# Shaping a minibinder against a GST N-terminal domain-containing protein

The target, a GST N-terminal domain-containing protein from Pseudomonadota: MPKPALYVFAISHYCEKARWALDYMDIDYQINYLAPGHHRKIARKLGVKGSSLPILVAGGQVVHGSAEIISWADTAAANEKAHLIPESSAEKCLALEKRIDDILGVHIRRYYYSEALVEHPKSVRPIFTKDLPFLQKLSVGLAWRVICEAMIKGMDLGYEQGQESRRIVEEELDWLDGLLSDGRKFLCGNQFSCADIAAASLLAALATPENHPTYANLQLPPRVAEDMVNWGNRRSVNWVRECYSQYR

The starting design, a 92-residue minibinder: SLASSIAEVARYTDEFRRRTGGDPARAGELSREERREIRRAVLRLMAAYEESDDDSDEAFAGVMPAAILFGAVSSDPDEEEKDAAARFFTFF

The predicted pose of the binder on its target:
């Protein structure tokens, strides 16, 4: 049987969430990097609703979304690894994952890209192109200005929008600091779970863990870097680095 | 079809080059209606690409120069045109 194929944007933190789960469960899979625009074509061909990545194709099955891919991975490799969705705490782990996906992940993205794409588009271009096939890399590079303008509109980016998301990100960091204040090692239960992968992967663009497959040497936009001077020693941010060191 | 849309946009690209020397700063030498026709042709190409069975790198590379032409004639796009371009490229 052909091995699973994972379709990703290299820069996407939701795609890293899915990659982490597959790697943690020791699943052998192929990564396919897609360009903006090309992703919509692939998503339509695979029959998914919408066009977001990640998408996994495994044994004739199409699994759309990072949470769904973690659930698939947990089932696919359950007899070889501890569950990422433990039966005893599944409802809580899934609820935490969903909250983290819906609030933290969304607002990290808008905060980061409102600084990166709006203010510093030339510095971001290499991250979008470095893993693309040659023709796609060339095409995205030539059309980069138009692509940026479209993404800024499509993702509702701007200084005010970024500052709104910054406020929400800070509230989410406060919330995570609160959860972690009792000394717990994991957000949910007594083992590494989908909730931990979600929180750590979706914060990784800020925490820039040394062993992150994409962000290890990521240069943060100036205002984001300034915020990380203040946020970088938070319990939550250090916890993200520990998760990457121990479990990525 | 994707091939007919590519050919259509190629003809507009040649016309733009002939009228303006390929210079976006000279896009005003085209009428407002001519610029709108070009934008709509590029959007049809993007839609045709998305709906076609051809997922090759070559097909993608054939569509992307049209984005440059779209940008060159976009001093005054309407909301539908802006939304269509945004949807095509937005990936989060």
């Amino acid at each position: 049987m052909p091995k699973p194929a994972l379709y990703v944007f290299a820069i996407s933190h939701y795609c890293e969430k899915a990659r982490w789960a597959l790697d943690y469960m020791d699943i052998d899979y192929q990564i396919n990097y897609l360009a903006p625009g090309h992703h919509r074509k692939i998503a339509r061909k695979l029959g998914v609703k919408g066009s977001s990545l990640p998408i996994l194709v495994a044994g004739g099955q199409v699994v759309h979304g990072s949470a769904e891919i973690i659930s698939w991975a947990d089932t696919a490799a359950a007899n070889e690894k501890a569950h990422l969705i433990p039966e005893s705490s599944a409802e809580k782990c899934l609820a935490l994952e969903k909250r983290i996906d819906d609030i933290l992940g969304v607002h990290i993205r808008r905060y980061y890209y409102s600084e990166a794409l709006v203010e510093h588009p030339k510095s971001v271009r290499p991250i979008f192109t470095k893993d693309l096939p040659f023709l796609q890399k060339l095409s995205v590079g030539l059309a980069w200005r138009v692509i940026c303008e479209a993404m800024i509109k499509g993702m509702d980016l701007g200084y005010e929008q970024g500052q709104e998301s910054r406020r929400i990100v800070e509230e989410e960091l406060d919330w995570l600091d609160g959860l972690l204040s009792d000394g717990r090692k994991f957000l949910c239960g007594n083992q590494f779970s989908c909730a931990d992968i979600a929180a750590a992967s979706l914060l990784a663009a800020l925490a820039t863990p040394e062993n992150h497959p994409t962000y290890a040497n990521l240069q943060l936009p100036p205002r984001v870097a300034e915020d990380m001077v203040n946020w970088g020693n938070r319990r939550s941010v250090n916890w993200v680095r520990e998760c990457y060191s121990q479990y990525r | 079809s994707l091939a007919s849309s590519i050919a259509e946009v190629a003809r507009y690209t040649d016309e733009f080059r002939r009228r303006t020397g390929g210079d976006p700063a000279r896009a005003g030498e085209l009428s407002r209606e001519e610029r709108r026709e070009i934008r709509r042709a590029v959007l049809r190409l993007m839609a045709a690409y998305e709906e076609s069975d051809d997922d090759s790198d070559e097909a993608f590379a054939g569509v992307m120069p049209a984005a440059i032409l779209f940008g060159a004639v976009s001093s005054d796009p309407d909301e539908e045109e802006k939304d269509a371009a945004a949807r095509f490229f937005t990936f989060f």

One side of the target site is basic, with Arg40, Lys41, Arg44 and Lys45 facing the binder's second helix and the loop after it. The other is a largely nonpolar helical stretch from target Leu135 to Met155, met by the binder's third and fourth helices and its tail.

All structures and binding effects described here are computed, and none has been measured. Each round makes one or two replacements in the binder and is compared with the best design so far, called the reference.

## The basic patch and the surface around target Gly37

What happens with Y49F in helix 2 and F60M in helix 3?

The pair is computed to be unfavorable. In the reference, binder Tyr49 lies against target Lys41 and shares a backbone hydrogen bond with it, while binder Phe60 nestles among target Ala35, Gly37, His38, Gln136, Ser139 and Val140. The variant has no reliable predicted placement. Flexible methionine may fill that space less well than a ring, but the lost hydroxyl could also matter.

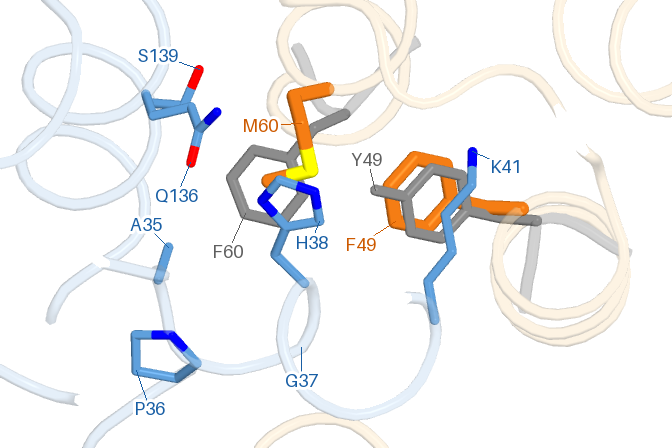
F60M and Y49F near target Gly37, His38, Lys41 and Gln136, with old side chains gray, new ones orange and target residues blue. Here and below, any dashes link polar atoms that lie close in one sampled model; only those that persist from model to model count as bonds in the text.

How do Y49E and E50T, neighbors in helix 2, fare?

Together they are computed to be unfavorable. They remove the ring resting on target Lys41 and the carboxylate paired with target Arg40. A new glutamate might seem suited to this basic patch, but the modelled complex is too uncertain to show whether it finds a partner.

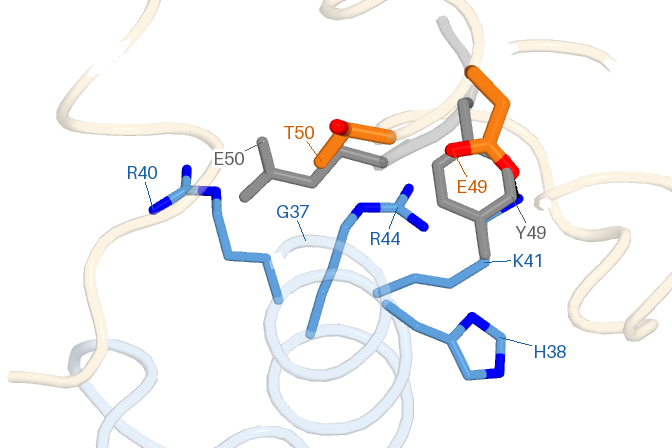
Y49E and E50T beside target Arg40, Lys41 and Arg44.

What about glutamines in helices 3 and 4, A61Q and F88Q?

The computed effect is unfavorable, so the starting design remains the reference. Its Ala61 grazes target Leu135 and Ser139, and its Phe88 covers target Gly37. A flat ring plausibly suits the exposed backbone at a glycine better than a polar amide does, though there is no dependable structure of the variant to check.

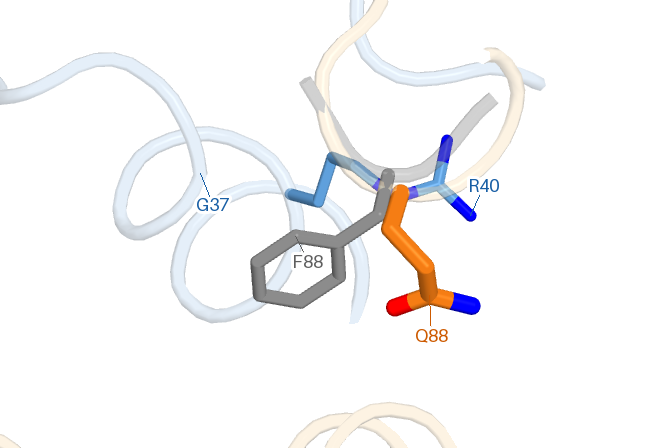
F88Q next to target Gly37 and Arg40.

## The binder's tail and the target's nonpolar stretch

What follows from K82E in helix 4 and F91P in the tail?

This round is computed to be favorable, and both replacements enter the reference. Binder Lys82 lay against the like-charged target Lys153, whereas Glu82 forms a salt bridge with it. Binder Pro91 keeps the old ring's contacts with target Phe9 and Met151 but gives up target His39 and Phe128. Charge pairing is a tempting explanation, although neither replacement is tested alone.

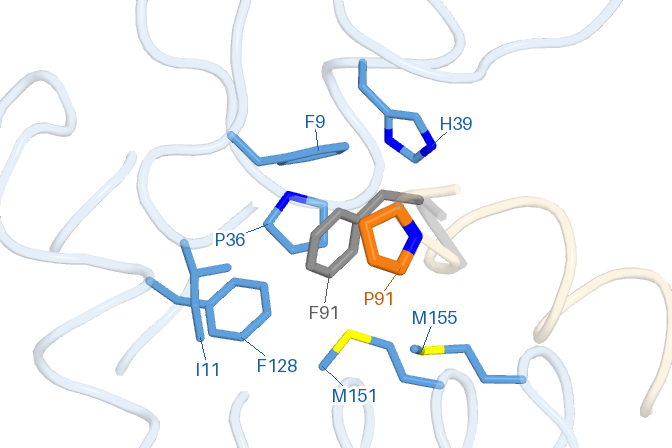
F91P among target Phe9, His39, Phe128 and Met151.

How does the design respond to S52K, in the loop after helix 2, with E58D in helix 3?

The result is computed to be strongly unfavorable. Binder Ser52 normally hydrogen-bonds to target Lys41, and binder Glu58 leans on target Leu135. The variant cannot be placed with confidence, but lysine would bring positive charge to a basic patch, and the shorter aspartate may fall short of the leucine.

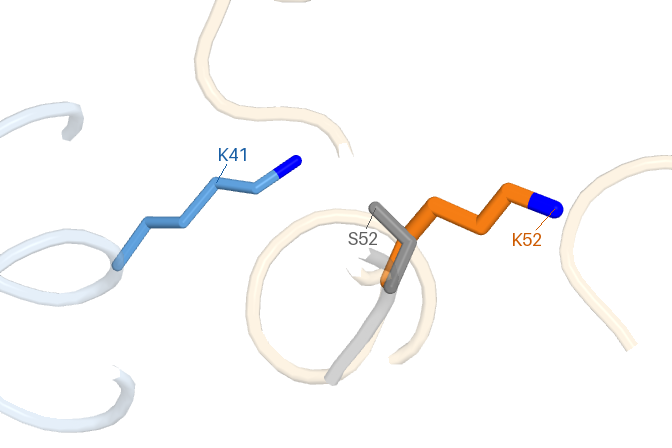
S52K beside target Lys41.

What do two smaller residues do, A61G in helix 3 and P91A in the tail?

They are computed to be unfavorable. Binder Ala91 still meets target Phe9 but loses target Met151, and binder Gly61 no longer brushes target Leu135. Reduced nonpolar contact and glycine's tendency to loosen helices are both plausible causes.

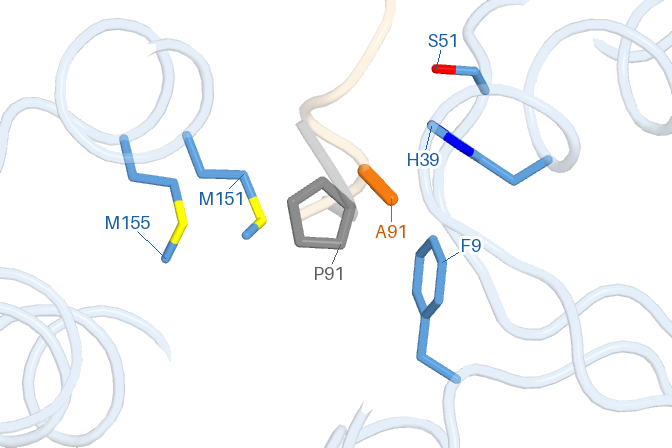
P91A near target Phe9, Met151 and Met155.

Where do E29V, in a loop, and I68V, in helix 3, lead?

This combination is computed to be favorable and becomes the reference. Binder position 29 has no lasting target contact before or after, and binder Val68 touches target Leu142 and Ala143 just as isoleucine did. A salt bridge appears between binder Asp83 and target Lys153, but contacts at the replaced positions do not explain the gain.

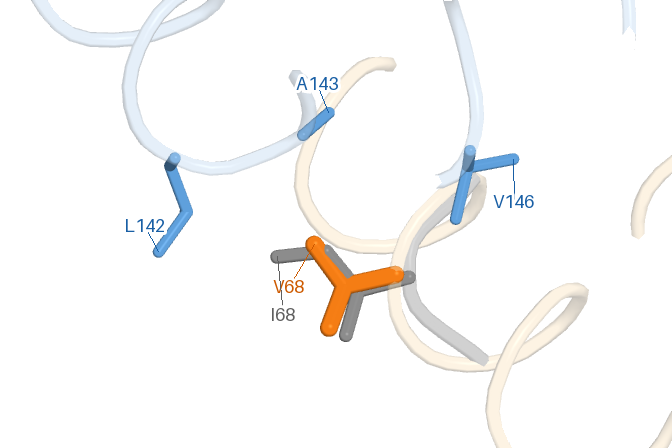
I68V facing target Leu142, Ala143 and Val146.

What is the effect of S52I in the loop with F89Y in helix 4?

It is computed to be strongly unfavorable, and no trustworthy complex emerges. Isoleucine lacks the hydroxyl that binder Ser52 offers target Lys41. Binder Phe89 sits among target Pro36, Gly37, Ile147 and Ala150, where an added hydroxyl may find neither room nor a partner.

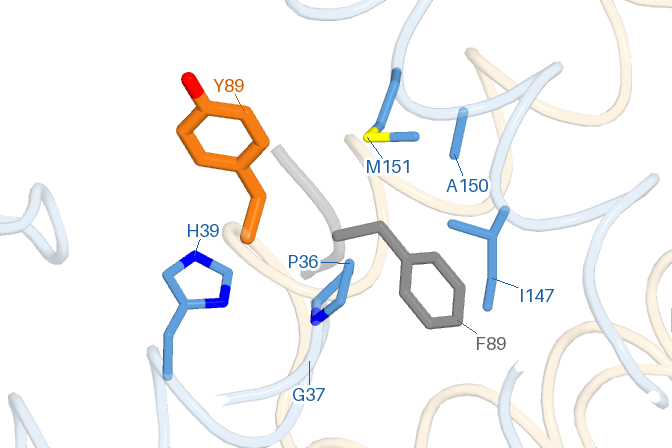
F89Y, laid onto the earlier design's pose, among target Pro36, Gly37, Ile147 and Ala150.

What comes of D53S in the same loop and M64P in helix 3?

These too are computed to be strongly unfavorable. Binder Asp53 only skims target Lys41, while binder Met64 rests on target Ser139 and Ile147. The variant's placement is unresolved, but proline is the likelier cause, since it interrupts backbone hydrogen bonding within a helix.

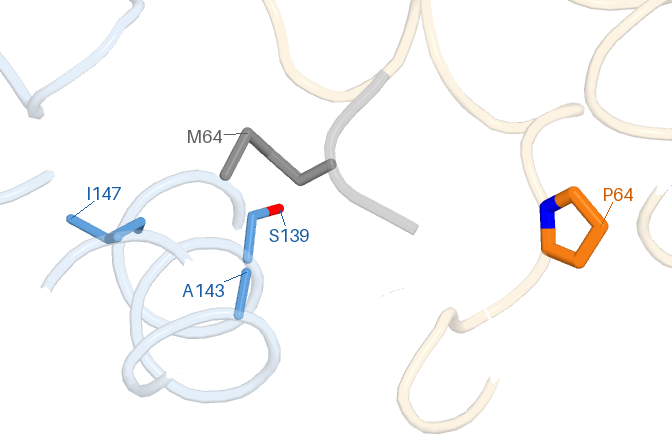
M64P, overlaid on the earlier design's pose, near target Ser139, Ala143 and Ile147.

## Helices 2 and 3 and the tail

What does E50L do on its own near the end of helix 2?

The replacement is computed to be favorable and is carried forward. Binder Glu50 formed a salt bridge with target Arg40. Leucine instead lies against target Arg40 and Lys41, with backbone hydrogen bonds to target Lys41 and Arg44, although some contacts elsewhere lapse. Arginine and lysine have long hydrocarbon stems, and covering them may be worth more here than an exposed charge pair.

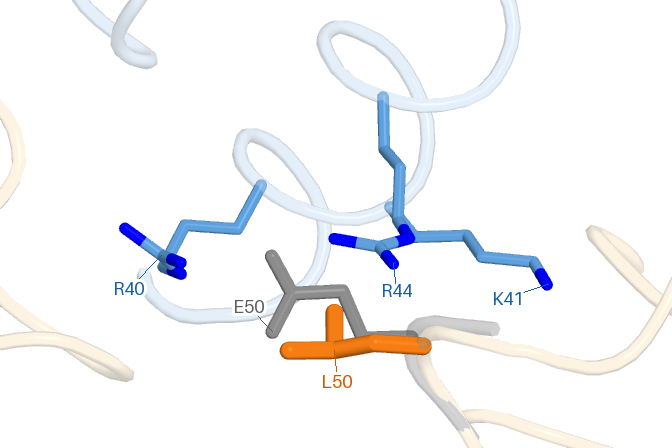
E50L against target Arg40, Lys41 and Arg44.

And M64L alone, in helix 3?

Leucine here is computed to be unfavorable. It keeps methionine's contact with target Ser139 and adds target Val140, yet binder Phe60 loses target Ser139 and binder Val68 loses target Leu142. The branched side chain may shift its neighbors where unbranched methionine can adapt.

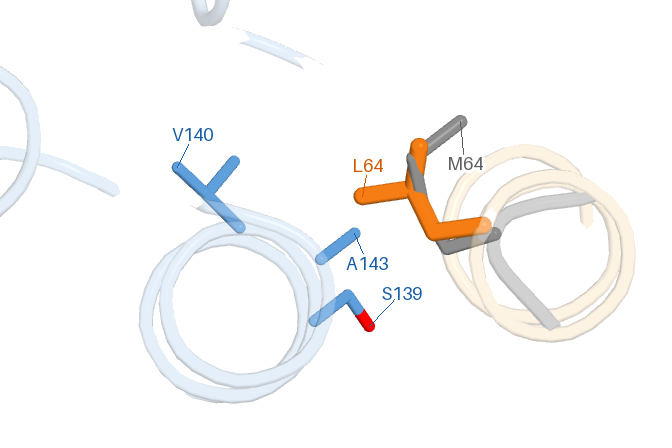
M64L beside target Ser139, Val140 and Ala143.

How do F88I in helix 4 and P91L in the tail compare with the reference?

They are computed to be strongly unfavorable, leaving the binder without a credible docked position. In the reference, binder Phe88 covers target Gly37 and binder Pro91 meets target Phe9, Met151 and Met155. Both new side chains are nonpolar, which suggests that shape matters at one or both positions.

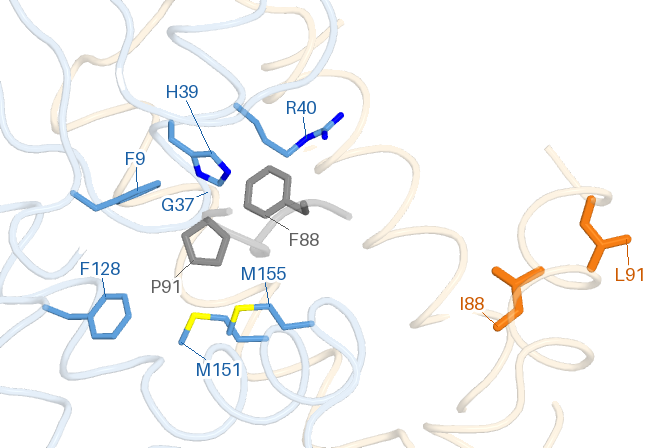
P91L and F88I, laid onto the earlier design's pose, near target Phe9, Gly37, Met151 and Met155.

What if Y49A shrinks a side chain in helix 2 while V68W enlarges one in helix 3?

The computed outcome is strongly unfavorable. Alanine removes the ring lying on target Lys41, and tryptophan may be too bulky for valine's place against target Leu142 and Ala143. Both explanations are inferences from the reference, as the variant's arrangement is uncertain.

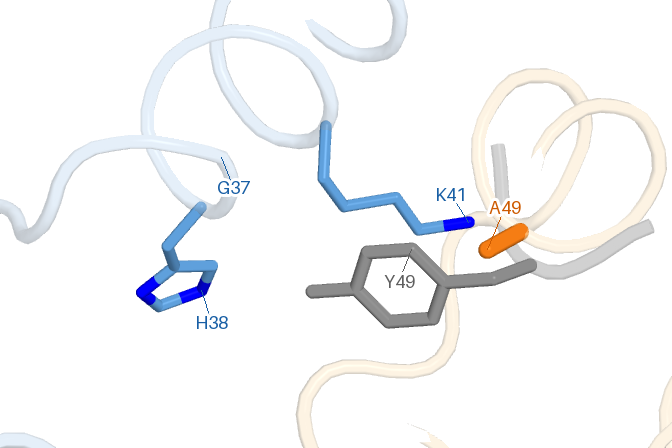
Y49A, overlaid on the earlier design's pose, beside target Gly37, His38 and Lys41.

## Helix 4, the tail and the flanking helices

What happens when E82K and P91F restore the starting residues in helix 4 and the tail?

The change is computed to be roughly neutral, and the reference keeps Glu82 and Pro91. Either residue at binder position 82 touches target Lys153, which now pairs with binder Glu79. Binder Phe91 adds target Tyr113 and Phe128 to proline's contacts. The earlier advantage of glutamate and proline therefore seems to depend on the surrounding sequence.

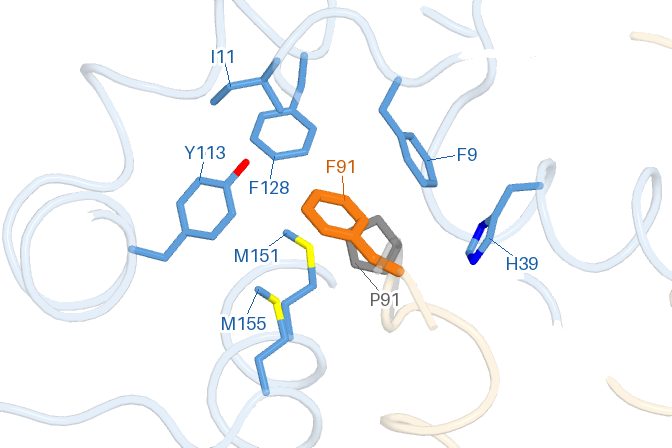
P91F among target Phe9, Tyr113, Phe128, Met151 and Met155.

What do G62A in helix 3 and A85F in helix 4 bring?

This round is computed to be strongly favorable, and both replacements join the reference. Binder Ala85 scarcely reached target Ala150, whereas Phe85 lies across target Val146 and Ala150. Covering this nonpolar surface is a likely contributor. Binder position 62 makes no steady target contact either way, but alanine may stabilize the helix, so the credit cannot be divided.

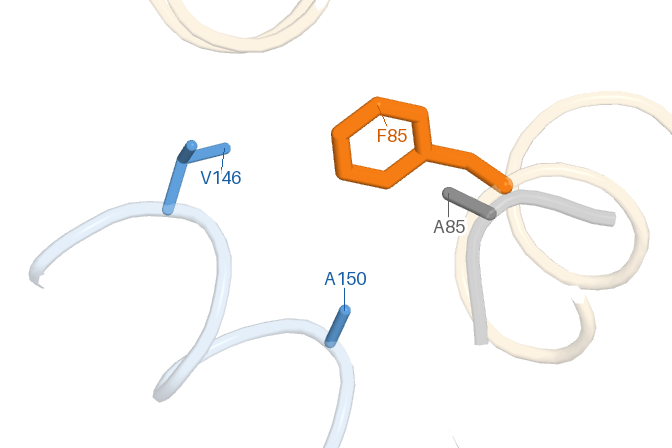
A85F next to target Val146 and Ala150.

Do E51R in helix 2 and F92Y at the tail's tip make a difference?

Their computed effect is about neutral, and they are not kept. Binder Glu51 forms a salt bridge with target Arg44, which Arg51 hardly contacts. Binder Tyr92 retains phenylalanine's contacts with target Arg109 and Met155 and adds target Ser52. The effects may each be small, or may cancel.

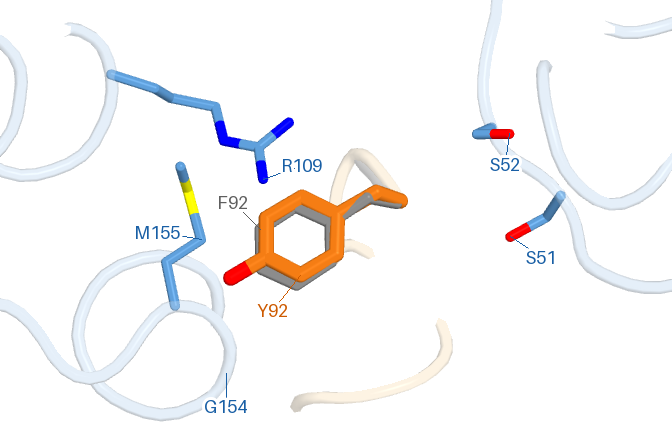
F92Y near target Ser52, Arg109 and Met155.

What about L50R in helix 2 with F92M in the tail?

Again the result is computed to be essentially neutral, and the reference stands. Binder Met92 meets target Arg109 and Met155 as phenylalanine did. Where binder Leu50 lay on target Arg40 and Lys41, arginine lies on target Arg40 and Arg44 despite their like charge, consistent with packing mattering more than charge at this position.

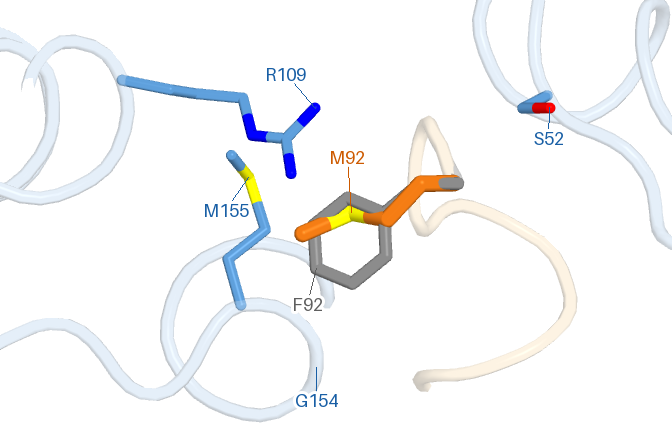
F92M beside target Arg109 and Met155.

How do V68L in helix 3 and R87D in helix 4 turn out?

The pair is computed to be unfavorable. Binder Asp87 keeps arginine's backbone hydrogen bond to target Arg40 and adds a salt bridge, but binder Leu68 loses target Leu142 and touches only target Ala143. A poorer fit at position 68 may outweigh the new charge pair.

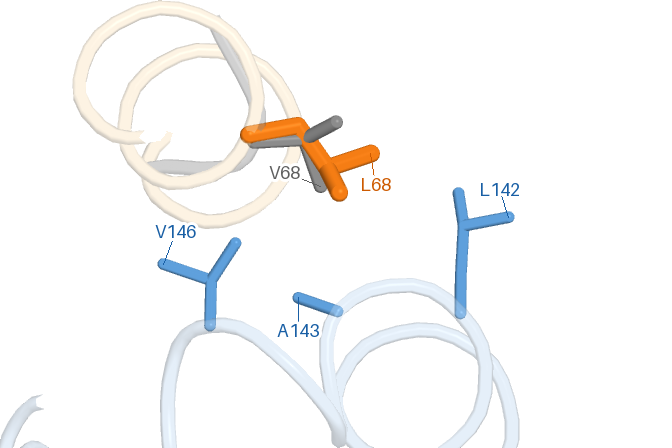
V68L facing target Leu142, Ala143 and Val146.

## The interface as a whole

The best design carries E29V, E50L, G62A, I68V, K82E, A85F and F91P, and is computed to be far more favorable than the start.

Its sequence: SLASSIAEVARYTDEFRRRTGGDPARAGVLSREERREIRRAVLRLMAAYLESDDDSDEAFAAVMPAAVLFGAVSSDPDEEEEDAFARFFTPF

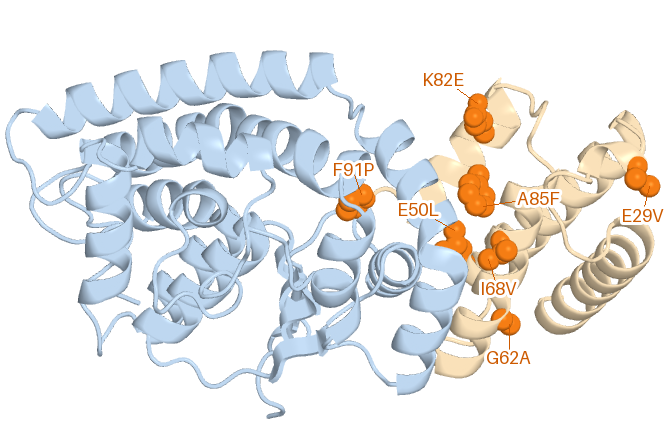
The final complex, with the target pale blue, the binder pale orange and side chains that differ from the start as orange spheres.

What does this target want from a binder?

The predictions favor a closely fitted nonpolar face, with phenylalanines at binder positions 60, 88 and 89 around target Gly37 and another at 85 over target Val146 and Ala150. They prefer methionine to leucine at binder position 64, and compact valine at 68. In the tail, they accept proline or phenylalanine at 91 and several large side chains at 92.

At the basic patch, they favor keeping binder Tyr49 and the hydrogen-bonding Ser52 beside target Lys41, with leucine over glutamate at position 50. Binder Glu51, Asp55 and Asp83 supply modelled salt bridges to target Arg44, Lys45 and Lys153, although adding a charge pair does not ensure a predicted gain.

The predictions argue against proline at binder position 64, glycine at 61, larger side chains at 68, replacing Ser52, and removing the central rings or making them more polar. Only E50L and M64L are tested singly, so the other preferences are inferred from paired replacements.